Designing a minibinder against a CopC domain-containing protein

The starting design is a helical minibinder that sits with its third and fourth helices against a CopC domain-containing protein from Hyphomicrobiales.

Target: MVIEFPSGEATASPTRREAAITLALLAIVGSTPALAHAHLVSASPAVDSTVRTAPREVSISFTEKLEEKLSSITVKDAAGRRVDSAAARFADTSGKKLLVALSELAPGRYTVDWVAASVDTHRTNGSFAFTVRP

Starting design: SIEALYYELREIFRRYPPRELRRRVRRAFRRHGVRLSDSQFEALFAVLKKKFGQGAKGFTPEKFRRFLELARAQ

Predicted structure:
Amino acid sequence: MVIEFPSGEATASPTRREAAITLALLAIVGSTPALAHAHLVSASPAVDSTVRTAPREVSISFTEKLEEKLSSITVKDAAGRRVDSAAARFADTSGKKLLVALSELAPGRYTVDWVAASVDTHRTNGSFAFTVRP
Amino acid sequence: SIEALYYELREIFRRYPPRELRRRVRRAFRRHGVRLSDSQFEALFAVLKKKFGQGAKGFTPEKFRRFLELARAQ
Repeated sequence: MVIEFPSGEATASPTRREAAITLALLAIVGSTPALAHAHLVSASPAVDSTVRTAPREVSISFTEKLEEKLSSITVKDAAGRRVDSAAARFADTSGKKLLVALSELAPGRYTVDWVAASVDTHRTNGSFAFTVRP
Repeated sequence: SIEALYYELREIFRRYPPRELRRRVRRAFRRHGVRLSDSQFEALFAVLKKKFGQGAKGFTPEKFRRFLELARAQ
């Protein structure tokens, strides 16, 4: 972070990543090196939650529009076996929410790995877990 | 070059009907030495159809290069 630009962080703050870059680049130049990275806003099941009823899908909402075919959600059980049953798809017309269908889940811990490719070509990824109670 | 491939693809999407696009795009990739698995190709092809189908607004050779890299990373 700290290259000593004079009064530097006033100009290069982390908060620029989401708001300023998206607006400025779409308005003026089009094909600029934007930092319009998609970040996870929310998930169902919620990040690191415990649920009593086995879910039939995982959905994730992001800050930016995605390229559906270049984005993914993978769900694995505690043994590392995949339990997502089809490719992730958009849940609605916003282009910011992905879902993946799940096979029938037994009680246990599940890991969700996601990859988000934004329409502006930036890739982000992350993971979280949820637990299905017996 | 990747830039030369981009301009060839842009012309293909302008000139040919939808049913010919997959074949012609795959052939263009081969001519430029771009190797993709079938699943990688189909993912990138879906993006290209969308981008060029919308008049290529804001879709540049550099963005094409980045999407190609994303497809290869699958």

On the binder's helix 3, A43 and A46 rest against target K69, V47 lies against target E67 and L70, and K50 and K51 form salt bridges with E67. On helix 4, K63, R66, F67 and L70 gather around target T121, with K63 also pairing with target D120. The binder's terminal Q74 hydrogen-bonds to the backbone of target K69.

Every structure and every change in binding here is computed rather than measured. Mutations always refer to the binder, and each variant is built on the running best and compared with it.

1. V47→Y with Q54→D scores far below the starting design. V47 lay against target E67 and L70, while Q54 had no lasting contact. The variant cannot be placed reliably. A tyrosine ring may be too large for the valine's spot, though the two mutations cannot be separated.

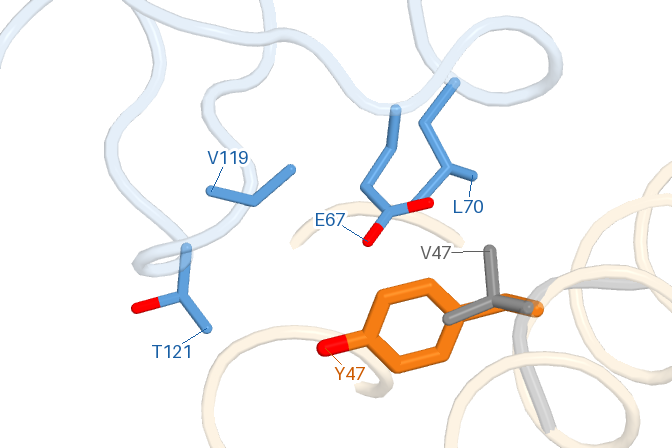
V47→Y laid onto the earlier pose near target E67, L70, V119 and T121, with the old side chain gray, the new one orange and target residues blue. Only one of the repeated predictions is pictured each time, with dashes for its possible hydrogen bonds; the description keeps to bonds found in a majority of the models.

2. K63→R with L70→A is strongly disfavored by the calculation, and its position on the target is uncertain. Arginine keeps the charge that paired with target D120, but alanine removes most of a side chain that touched target L70, T121 and R123. That lost nonpolar surface is a plausible cause.

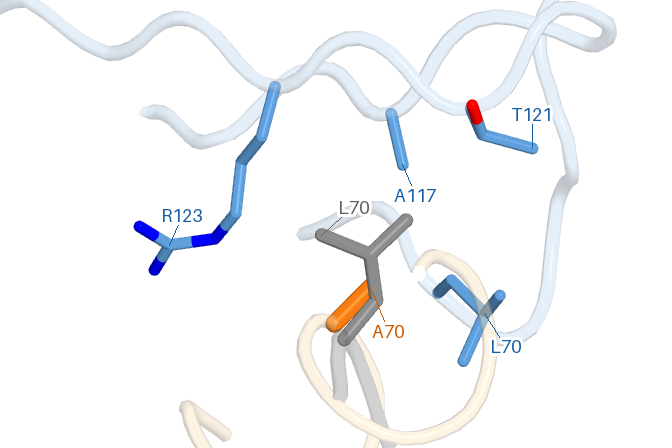
L70→A beside target L70, A117, T121 and R123.

3. V25→A with L70→I gives a better predicted binder and becomes the running best. Position 25 has no lasting target contact either way. Isoleucine keeps the leucine's partners and adds target A117, while binder F67 now reaches target V119. Branching closer to the backbone may suit this patch, although V25→A could also contribute.

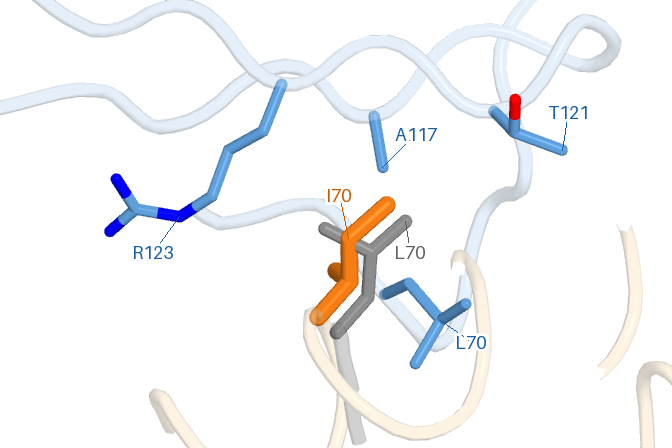
L70→I among target L70, A117, T121 and R123.

4. With A43→M and A71→V, the modelled interaction gets much weaker, and no dependable binding arrangement emerges. A43 rested against target K69, and A71 grazed target L70. Both replacements add bulk where the helices may have little room.

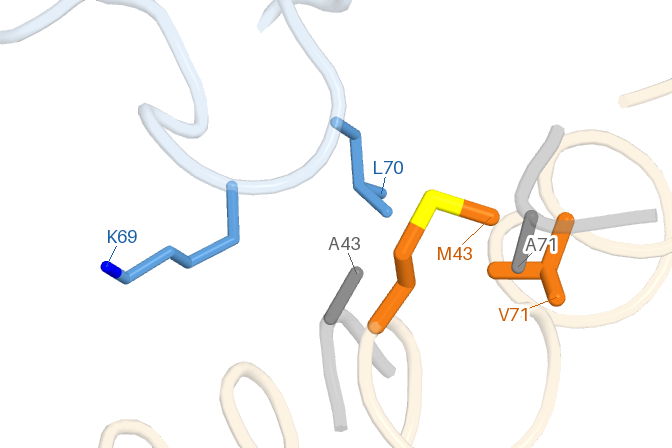
A43→M and A71→V near target K69 and L70.

5. R66→P with I70→L scores far below the running best, leaving the binder without a convincing placement. Proline cannot make the arginine's hydrogen bond to target T121 and tends to disrupt a helix. Leucine, meanwhile, replaces the isoleucine that reached target A117, so either mutation may matter.

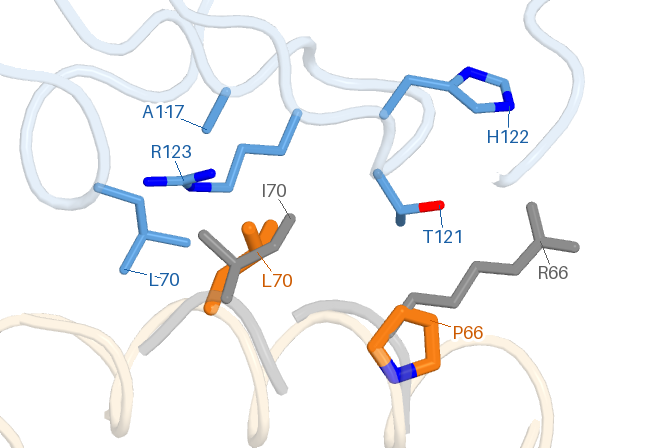
I70→L and R66→P near target L70, A117, T121, H122 and R123.

6. L44→Y alone is a poorer predicted binder. The leucine only brushed target L70, and the tyrosine finds no lasting partner there. Binder V47 also loses touch with target E67, suggesting that the larger ring disturbs how helix 3 sits.

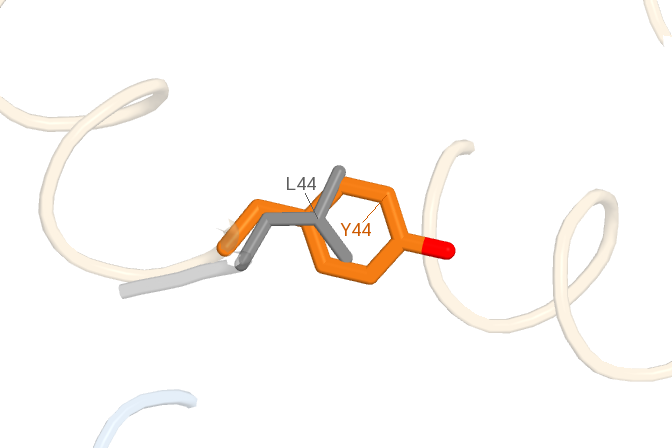
L44→Y, with no target residue close enough to be drawn.

7. The calculation heavily disfavors K63→P with A71→L. Proline only skims target T121, where the lysine had rested. L71 does settle against target L70, but binder I70 loses that same partner, and binder Q74 moves its hydrogen bond from the backbone of target K69 to that of L70. The new contact seems to displace an existing one.

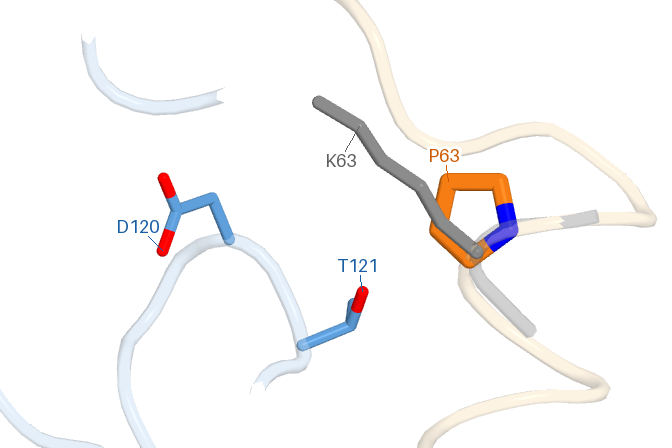
K63→P beside target D120 and T121.

8. F67→Y scores below the running best. The ring still lies against target E67, L70 and T121, and the tyrosine adds hydrogen bonds to E67 and the backbone of V119, where phenylalanine simply made contact. Those bonds do not explain the decline. Perhaps they fail to repay the cost of taking a hydroxyl out of water.

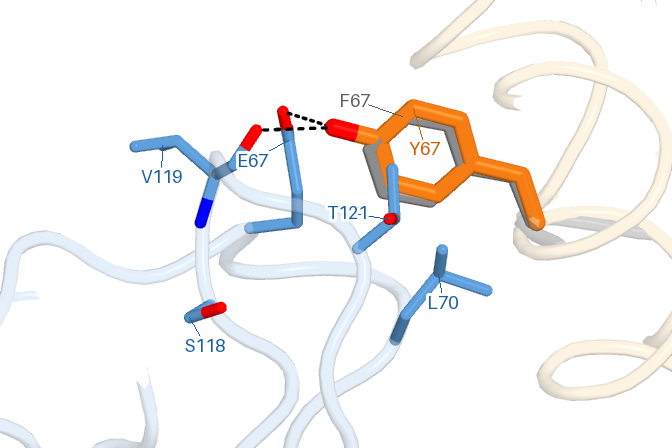
F67→Y among target E67, L70, V119 and T121.

9. K51→I with F67→L makes the modelled interaction much weaker, and the binder's placement becomes unreliable. Isoleucine cannot keep the lysine's salt bridge to target E67, and leucine replaces a ring that spanned target E67, L70, V119 and T121. This pair alone cannot tell us which matters more.

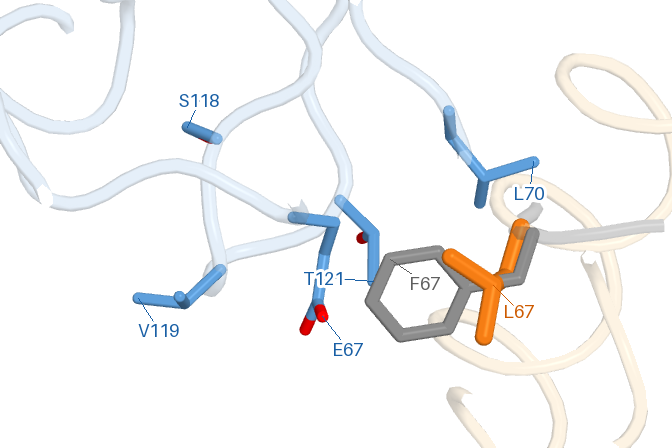
F67→L near target E67, L70, V119 and T121.

10. V47→L with F67→Y is a much poorer predicted binder. L47 keeps the valine's partners, target E67 and L70, and Y67 behaves as in variant 8, but binder Q74 loses its bond to the backbone of target K69. The drop exceeds that for F67→Y alone, suggesting that extra bulk at 47 adds a cost.

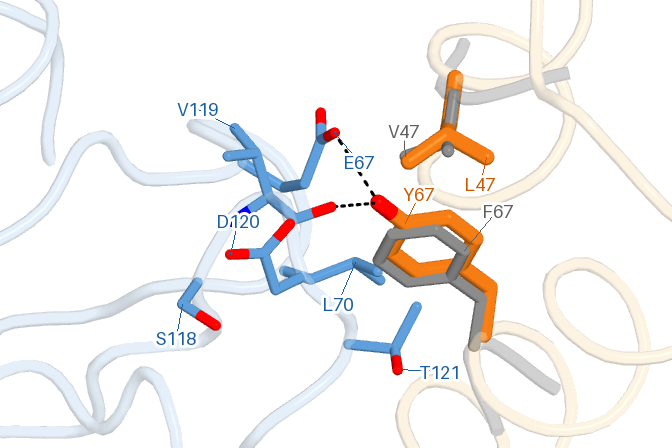
F67→Y and V47→L near target E67, L70, V119 and T121.

11. A73→Q is favored by the calculation and is carried forward. Alanine hardly reached target R123, whereas glutamine lies along it and forms a hydrogen bond. Its length and amide oxygen appear well suited to meeting the arginine's hydrogen-bond donors.

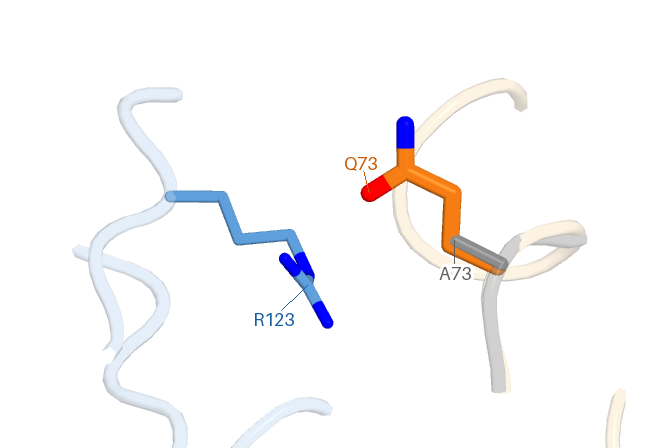
A73→Q beside target R123.

12. A71→M with Q74→Y scores far below the new running best, and the complex is poorly defined. Q74 had bonded to the backbone of target K69 and touched target L70, which A71 also grazed. Losing the amide, crowding this corner, or both could be responsible.

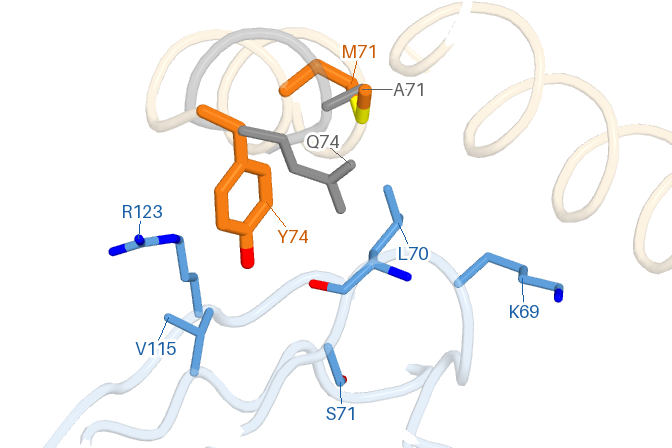
Q74→Y and A71→M laid onto the earlier pose near target K69, L70, S71, V115 and R123.

13. With A43→V alone, the modelled interaction weakens sharply, and no trustworthy placement remains. The alanine's methyl group sat against target K69. That even valine fares so poorly suggests a tight space, consistent with the methionine of variant 4.

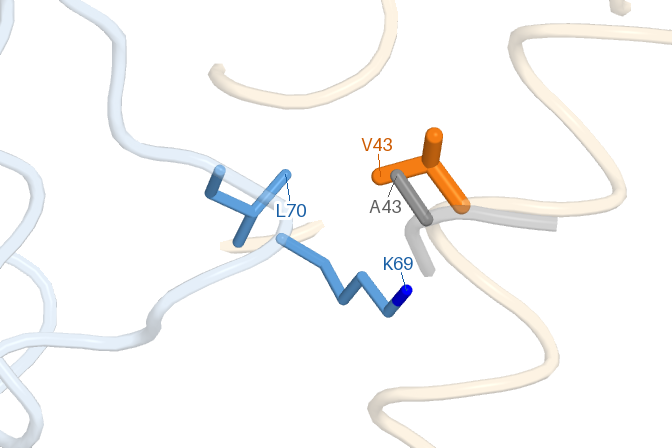
A43→V near target K69 and L70.

14. V47→I with I70→L is strongly disfavored by the calculation. I47 still touches target E67 and L70, but binder L70 falls short of target A117, and binder Q73 loses its hydrogen bond to target R123. A restored salt bridge from binder K63 to target D120 evidently does not compensate. The result fits a preference for V47 and I70 without isolating either.

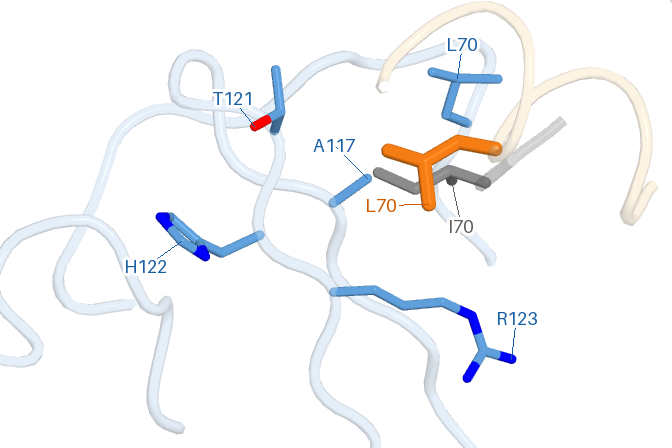
I70→L among target L70, A117, T121, H122 and R123.

15. R66→Y with I70→F is a far poorer predicted binder, with no settled position on the target. Aromatic rings replace both the arginine that bonded to target T121 and the isoleucine that lay against target L70, A117, T121 and R123. They may be too broad and rigid for this surface.

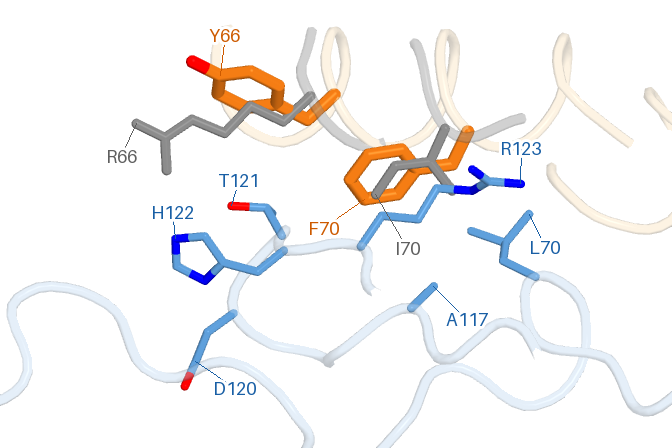
I70→F and R66→Y near target L70, A117, T121 and R123.

16. Y7→R with F67→L scores far above the running best and replaces it. Position 7 has no lasting target contact before or after. L67 keeps only target T121 of the ring's partners, and binder I70 lets go of T121. However, binder K51 gains a hydrogen bond to the backbone of target V119, and binder R66 gains bonds to the backbone of target D120 and T121. The smaller leucine may let these side chains approach, which could also explain why it fared poorly without K51 in variant 9. A contribution from Y7→R remains possible.

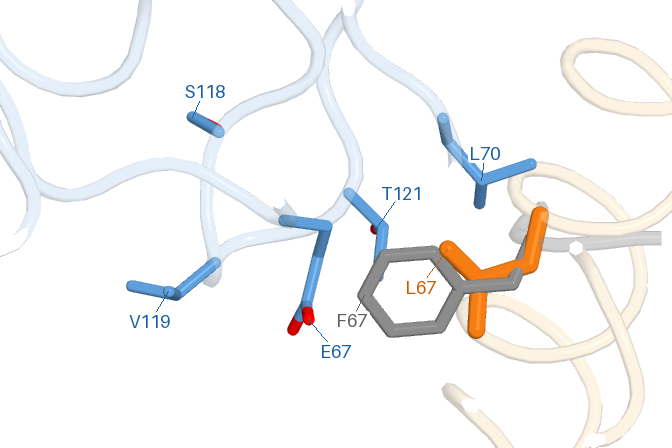
F67→L beside target E67, L70, V119 and T121.

The best design overall is variant 16, carrying Y7→R, V25→A, F67→L, L70→I and A73→Q. It is a far better predicted binder than the start, and its interface is modelled with confidence.

Final design: SIEALYRELREIFRRYPPRELRRRARRAFRRHGVRLSDSQFEALFAVLKKKFGQGAKGFTPEKFRRLLEIARQQ

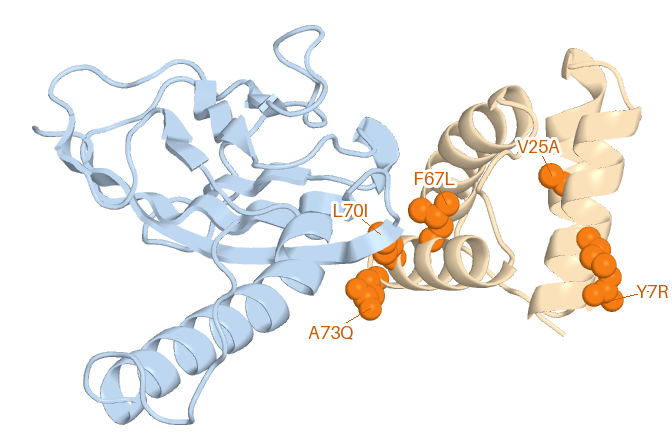
The whole final complex, with the target pale blue, the binder pale orange and the side chains that differ from the start as orange spheres.

So what does this target want? The predictions favor a compact nonpolar center: the binder's small A43 against target K69, V47 against target E67 and L70, L67 against target T121, and I70 across target L70, A117 and R123. Around it they favor long polar side chains. Binder K50 and K51 pair with target E67, K51 and R66 bond to the target backbone from V119 to T121, Q73 meets target R123, and Q74 holds the backbone of target K69.

The clearest things to avoid, each tested alone, are valine at binder position 43 and tyrosine at 44 or 67. Paired mutations also caution against extra bulk at 47 and 71, proline in helix 4, and replacing K51, R66, I70 or Q74.